# A nanobody against a bacterial response regulator

The starting design was a nanobody that sat across the helices and loops on one face of a bacterial response regulator.

Target sequence: MKKILIIEDEETISSMYKAGLEDEGHQIIVAKDGEEGFIKAKEGKPDLILLDIILPKIDGFGVLKKLKEDATTKGIMVVMLTNLGQEDDKGKAKKIGAIDYWVKADYTPSEVSKKIGKLLS

Starting nanobody: EVQLVESGGGLVQPGGSLRLSCAASGFDFDRDWMSWVRQAPGKGLEWVATITNNGRGTDYVDSVKGRFTISRDNAKKSLYLQMNSLRAEDTAVYYCARIPRSRGPGKYRGQGTLVTVSS

Predicted starting complex, target first:
């Protein structure tokens, strides 16, 4: 059992991933924008963050940078989970410190849950 | 404008069957993966099933595997959920949901159709 923070502003989308991860026995925290996402990462100290790029207030690259610059959160594994599939976005995320980059339309919610289980095992 | 209109819900006995339909318009249905999600009374949204844009890939939450079948007809811009061997715990509002290839305007799910499984 691990704690996972999902930073995603679309409730329908976040709920699909939340349900699959809860079925695997994880505790799920959801943030609806980049500002809330950073706050919940600091307060919740999750084991892994699923981070969308297109977010209100602070976008996902901004959140990722803040997470990796802060001593209390820089050790948290961050996976980008986003609609954007361009290679330069993938490269940018990896350079800032994301451990992986998943395009939502490439993986079903079950597939994402399985991938996360492997990362956390 | 994006529209997703679910239908086919109703009252059914345990062990019964229902077929849900979703009529889609206002977006390029053929390019999007589609899902069914549901919300039981007093609970959050739960993912049920997903189908790829061309219909060749499907995936289901474990609790419905072998009982539910997701399908789509891209010519009719329609999504379906065949629900067999229904149980009381399947009682929920069922929503047709899109997983768009790129972020765009419009809603991600419809208003839902109620399925009640009760003896």
């Amino acid at each position: 059992m691990k704690k996972i923070l999902i930073i995603e502003d679309e409730e329908t989308i976040s709920s699909m991933y939340k349900a699959g991860l809860e079925d695997e026995g994880h505790q799920i925290i959801v943030a609806k924008d980049g500002e809330e996402g950073f706050i919940k990462a600091k307060e919740g100290k999750p084991d892994l963050i699923l981070l969308d790029i297109i977010l209100p207030k602070i976008d996902g690259f901004g959140v990722l940078k803040k997470l990796k610059e802060d001593a209390t959160t820089k050790g948290i594994m961050v996976v980008m989970l986003t609609n954007l599939g361009q290679e330069d976005d993938k490269g940018k995320a990896k350079k800032i410190g994301a451990i992986d980059y998943w395009v939502k339309a490439d993986y079903t919610p079950s597939e994402v849950s399985k991938k996360i289980g492997k990362l956390l095992s | 404008e994006v529209q997703l209109v679910e239908s086919g819900g109703g009252l059914v006995q345990p062990g019964g069957s229902l077929r849900l339909s979703c009529a889609a318009s206002g977006f390029d249905f053929d390019r999007d993966w589609m899902s069914w999600v549901r919300q039981a009374p007093g609970k959050g949204l739960e993912w049920v099933a997903t189908i790829t844009n061309n219909g060749r890939g499907t995936d289901y939450v474990d609790s419905v595997k072998g009982r539910f079948t997701i399908s789509r007809d891209n010519a009719k811009k329609s999504l379906y959920l065949q629900m067999n061997s229904l149980r009381a715990e399947d009682t929920a509002v069922y929503y047709c949901a899109r997983i768009p290839r790129s972020r765009g305007p419009g809603k991600y799910r419809g208003q839902g159709t109620l399925v009640t499984v009760s003896s």

All structures and binding changes described here were computational predictions, not experimental observations. Residues are numbered sequentially along each chain, without an antibody numbering scheme.

The binder's framework residues V37, L45, W47 and R109 covered a helical surface that included target T12, M16 and P109. W33 in CDR1, with T50 and D59 in CDR2, met the target loop from A105 to T108. In CDR3, I99 rested against target M16 and K104, while R101 and R103 formed salt bridges with target D106 and D9, respectively.

## Trial 1: D59->G and R103->K

With D59->G in CDR2 and R103->K in CDR3, predicted binding was weaker, so the starting design was retained. D59 had hydrogen-bonded to target T108 and S110, and R103 had engaged target D9 and I54. The variant could not be placed reliably, and the effects of the two mutations could not be separated.

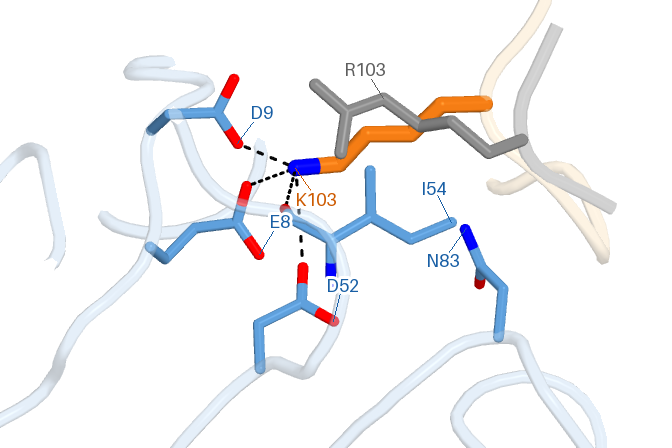
R103->K is shown with the old side chain gray, the new one orange, and target residues including D9, I54 and N83 blue. Throughout, dashed lines are the polar contacts of just the one model drawn; the text goes by what most predictions agree on, which may be fewer bonds.

## Trial 2: T50->S

T50->S in CDR2 left predicted binding about the same and was not kept. Threonine had rested against target T108, whereas serine, a methyl group smaller, only grazed target M16 and P109. Binder W47 gained contact with target A19, perhaps offsetting the loss.

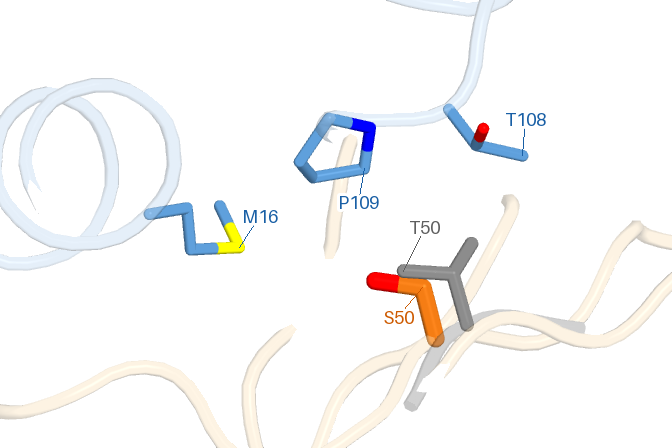
T50->S is shown beside target M16, T108 and P109.

## Trial 3: P100->T

The CDR3 mutation P100->T came out about level in the prediction and was set aside. Both residues hydrogen-bonded to target N83 through their backbone, an interaction that apparently did not need the proline ring.

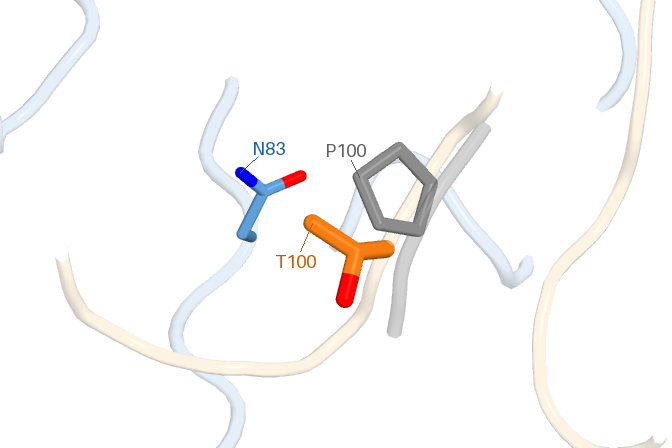
P100->T is shown next to target N83.

## Trial 4: G57->R and R103->Y

Together, G57->R in CDR2 and R103->Y in CDR3 strengthened predicted binding, giving a new best design so far. G57 had made no consistent contact, but the long, positive arginine reached target E111 to form a salt bridge. Y103 gave up the bridge to target D9, instead hydrogen-bonding to target D52, T82 and the N83 backbone and laying its ring against I54, N83 and L84. Either mutation, or both, could have supplied the gain.

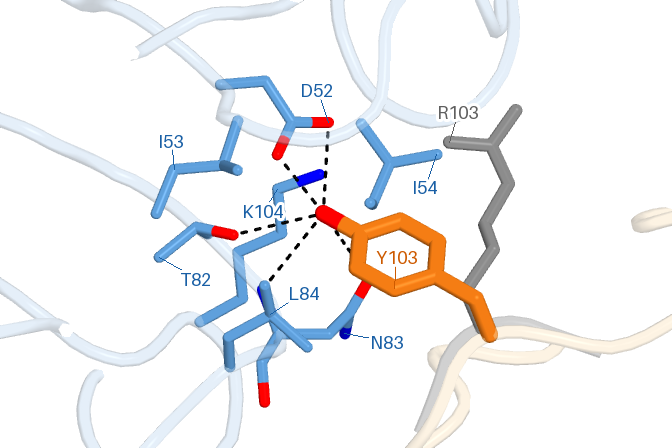
R103->Y is shown among target D52, I54, T82, N83 and L84.

## Trial 5: Y103->S

By the model, Y103->S was about as likely to bind as the best design so far, and tyrosine stayed. The small serine retained contact with target I54 but none of tyrosine's hydrogen bonds. This suggested that those bonds contributed little, and that R57 might have mattered more in trial 4.

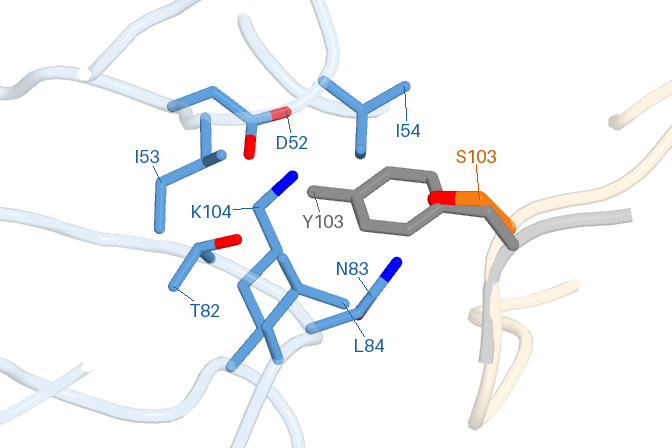
Y103->S is shown with target D52, I54, T82, N83 and L84.

## Trial 6: D59->N

Predicted binding was far weaker with D59->N, which was rejected. Aspartate had hydrogen-bonded to target T108 and to both the side chain and backbone of S110; with asparagine, the binder had no reliable placement. Because asparagine is similar in size but neutral, the charged carboxylate probably mattered. Such a group suits hydroxyls and exposed backbone amides at the start of a helix.

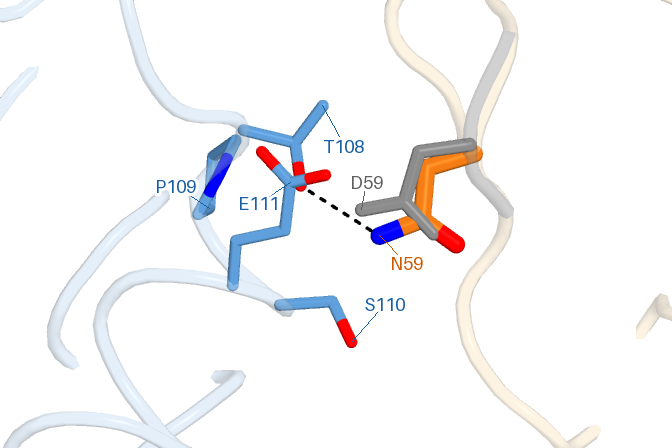
D59->N is shown against target T108, P109, S110 and E111.

## Trial 7: D59->T and Y103->H

The pair D59->T and Y103->H came out far behind in the prediction and was discarded. It replaced both the carboxylate facing target T108 and S110 and the tyrosine beside target N83. The resulting complex was too uncertain to reveal new contacts, and this trial alone could not assign the loss to either mutation.

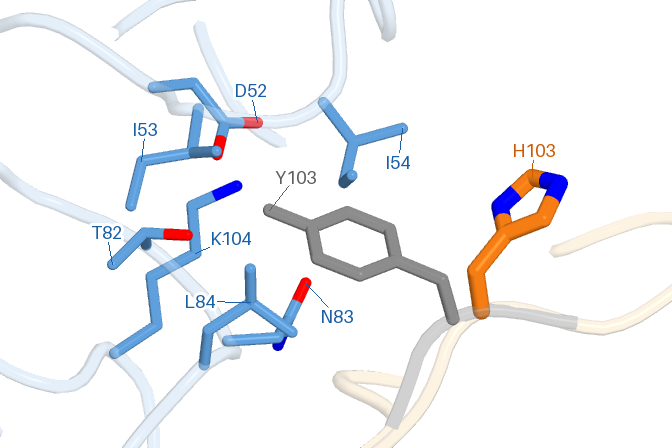
Y103->H, laid onto the earlier design's pose, is shown near target D52, I54, T82 and N83.

## Trial 8: Y103->I

Y103->I made little difference to predicted binding and was not adopted. Isoleucine leaned against target L84, but its nonpolar side chain could not replace tyrosine's hydrogen bonds. As with serine, the result pointed to a tolerant position.

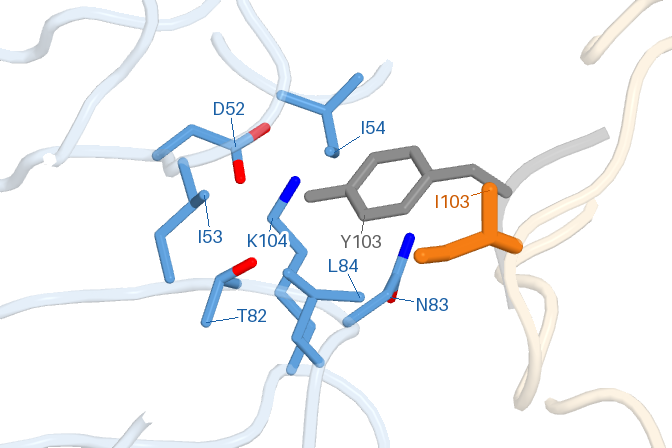
Y103->I is shown alongside target I54, T82, N83 and L84.

## Trial 9: D59->L

D59->L made the nanobody far less likely to bind, by the model, so aspartate remained. Leucine has a similar branched shape but offers no side-chain hydrogen bonds to target T108 or S110. No dependable arrangement emerged, consistent with a need for aspartate's chemistry.

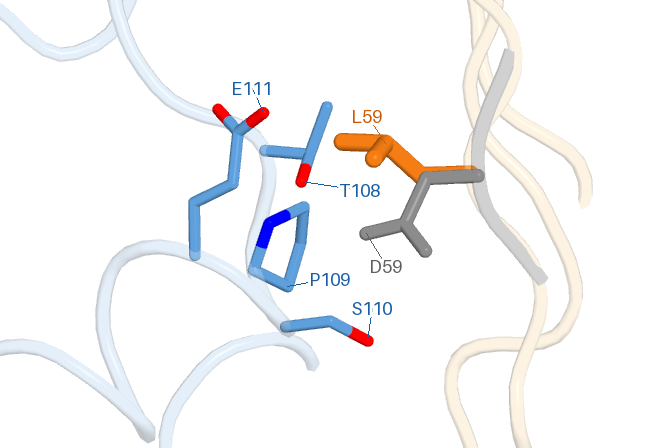
D59->L, overlaid on the earlier design's pose, is shown with target T108, P109, S110 and E111.

## Trial 10: P100->N

Predicted binding was essentially unchanged by P100->N, and proline was retained. The backbone hydrogen bond to target N83 gave way to a glancing contact. Meanwhile, binder R101 switched its salt bridge from target D106 to D9, so one acidic partner may have substituted for another.

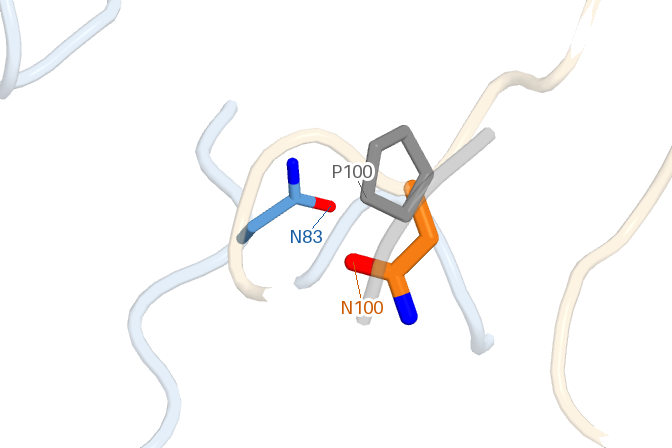
P100->N is shown beside target N83.

## Trial 11: D59->T

On its own, D59->T fell far behind in the prediction and was dropped. The binder again lacked a trustworthy placement, suggesting that a hydroxyl could not replace the carboxylate at target T108 and S110. This mutation was therefore sufficient for a loss like that in trial 7, without Y103->H.

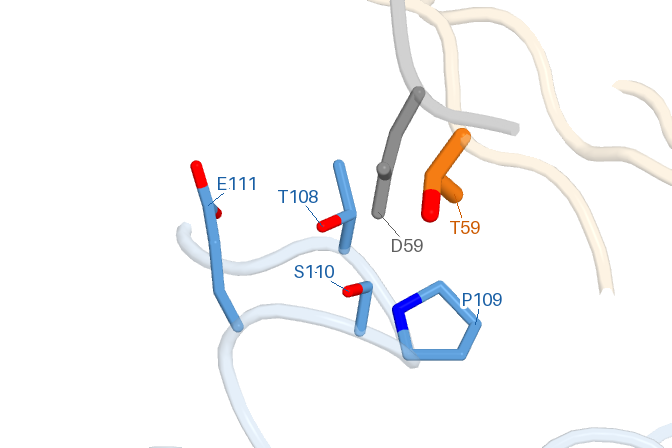
D59->T is shown facing target T108, P109, S110 and E111.

## Trial 12: S102->G

S102->G in CDR3 came out ahead in the prediction and joined the best design so far. Serine had only brushed target N83, whereas glycine formed a backbone-to-backbone hydrogen bond with it. Glycine permits backbone angles that other residues disfavor, which may have let the loop settle closer. The gain came despite lost hydrogen bonds from binder Y103 to target D52 and from binder D59 to the target S110 backbone.

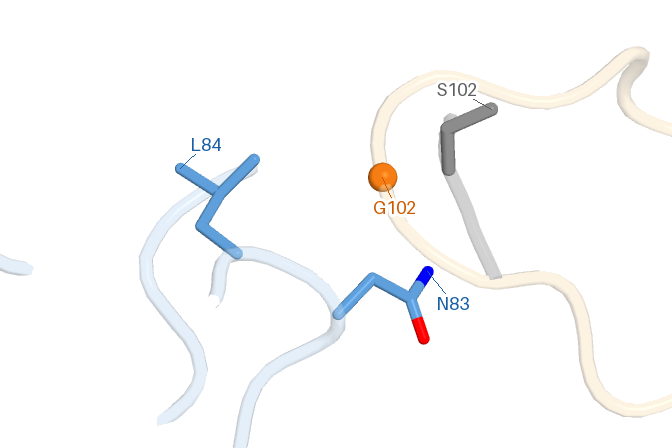
S102->G is shown with target N83 and L84.

## Trial 13: A97->E

With A97->E at the base of CDR3, predicted binding was far weaker, and alanine stayed. Alanine had scarcely reached target T12, while glutamate pressed against it and formed a hydrogen bond. However, binder V37, W47 and T50 lost contact with target M16, S110 and T108, respectively. A larger, charged side chain near a hydrophobic patch plausibly disturbed more than its new bond repaid.

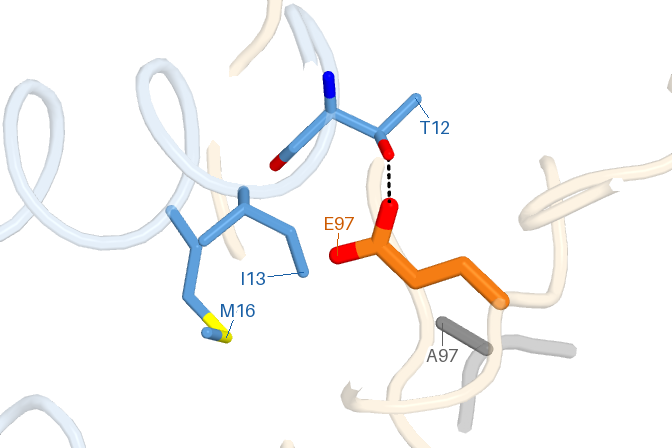
A97->E is shown near target T12, I13 and M16.

## Trial 14: R101->S

The CDR3 mutation R101->S left the design less likely to bind, by the model, and was not kept. Arginine had lain against target A105 and paired with D106, while serine made no lasting contact. Both reach and positive charge appeared useful here.

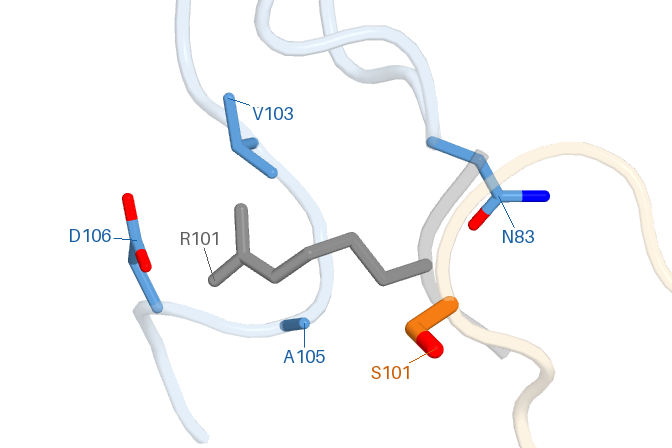
R101->S is shown with target N83, V103, A105 and D106.

## Trial 15: D28->T

Predicted binding was stronger after D28->T in CDR1, and the mutation was carried forward. Neither residue touched the target consistently. Binder R57 gained a hydrogen bond to the target D106 backbone, but the contacts did not explain how position 28 produced the benefit.

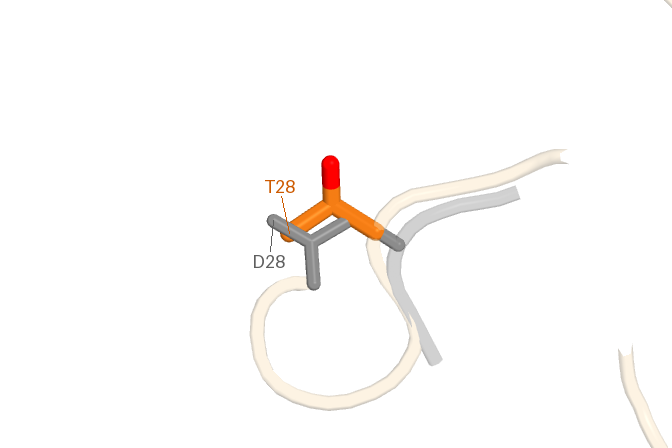
D28->T is shown with no target residue close enough to be drawn.

## Trial 16: S35->F

S35->F in CDR1 came out behind the best design so far in the prediction and was rejected. Serine had lightly touched target M16, whereas phenylalanine sat against target P109. Binder I99 shifted from target M16 to I13, and binder R57 lost its bond to the target D106 backbone. The bulky ring may have crowded an already fitted surface.

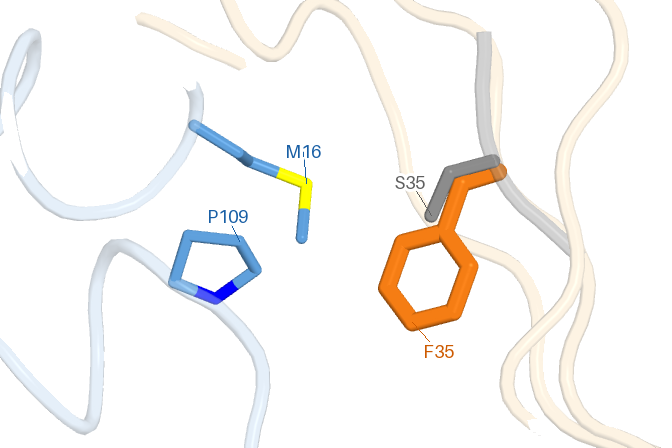
S35->F is shown beside target M16 and P109.

## The resulting design

The best design overall carried D28->T, G57->R, S102->G and R103->Y. Its predicted binding was far stronger than that of the starting design, although confidence in the modelled interface was only moderate.

Final nanobody: EVQLVESGGGLVQPGGSLRLSCAASGFTFDRDWMSWVRQAPGKGLEWVATITNNGRRTDYVDSVKGRFTISRDNAKKSLYLQMNSLRAEDTAVYYCARIPRGYGPGKYRGQGTLVTVSS

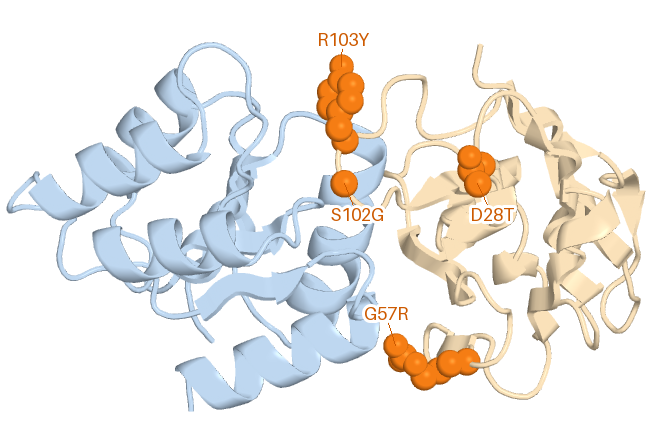
The whole final complex is shown with the target pale blue, the binder pale orange, and side chains that differ from the start as orange spheres.

## What this target wants from a binder

The predictions most clearly favored aspartate at binder position 59, facing target T108. They also favored arginine at 101 near target D106, glycine at 102 for backbone pairing with target N83, and probably arginine at 57 near target E111, though that mutation was never tested alone. Threonine at 28 helped for unclear reasons.

Binder V37, W47 and I99 supplied hydrophobic cover for target M16, and binder W33 lay along target A105 to Y107, but none was varied. Binder positions 50, 100 and 103 tolerated the single mutations tried, and Y103 was not among the final design's main contacts.

The predictions argued against neutral replacements at binder position 59, a short side chain at 101, glutamate at 97 and a bulky ring at 35. Around target M16, they favored keeping binder residues 35 and 97 small and preserving the existing fit.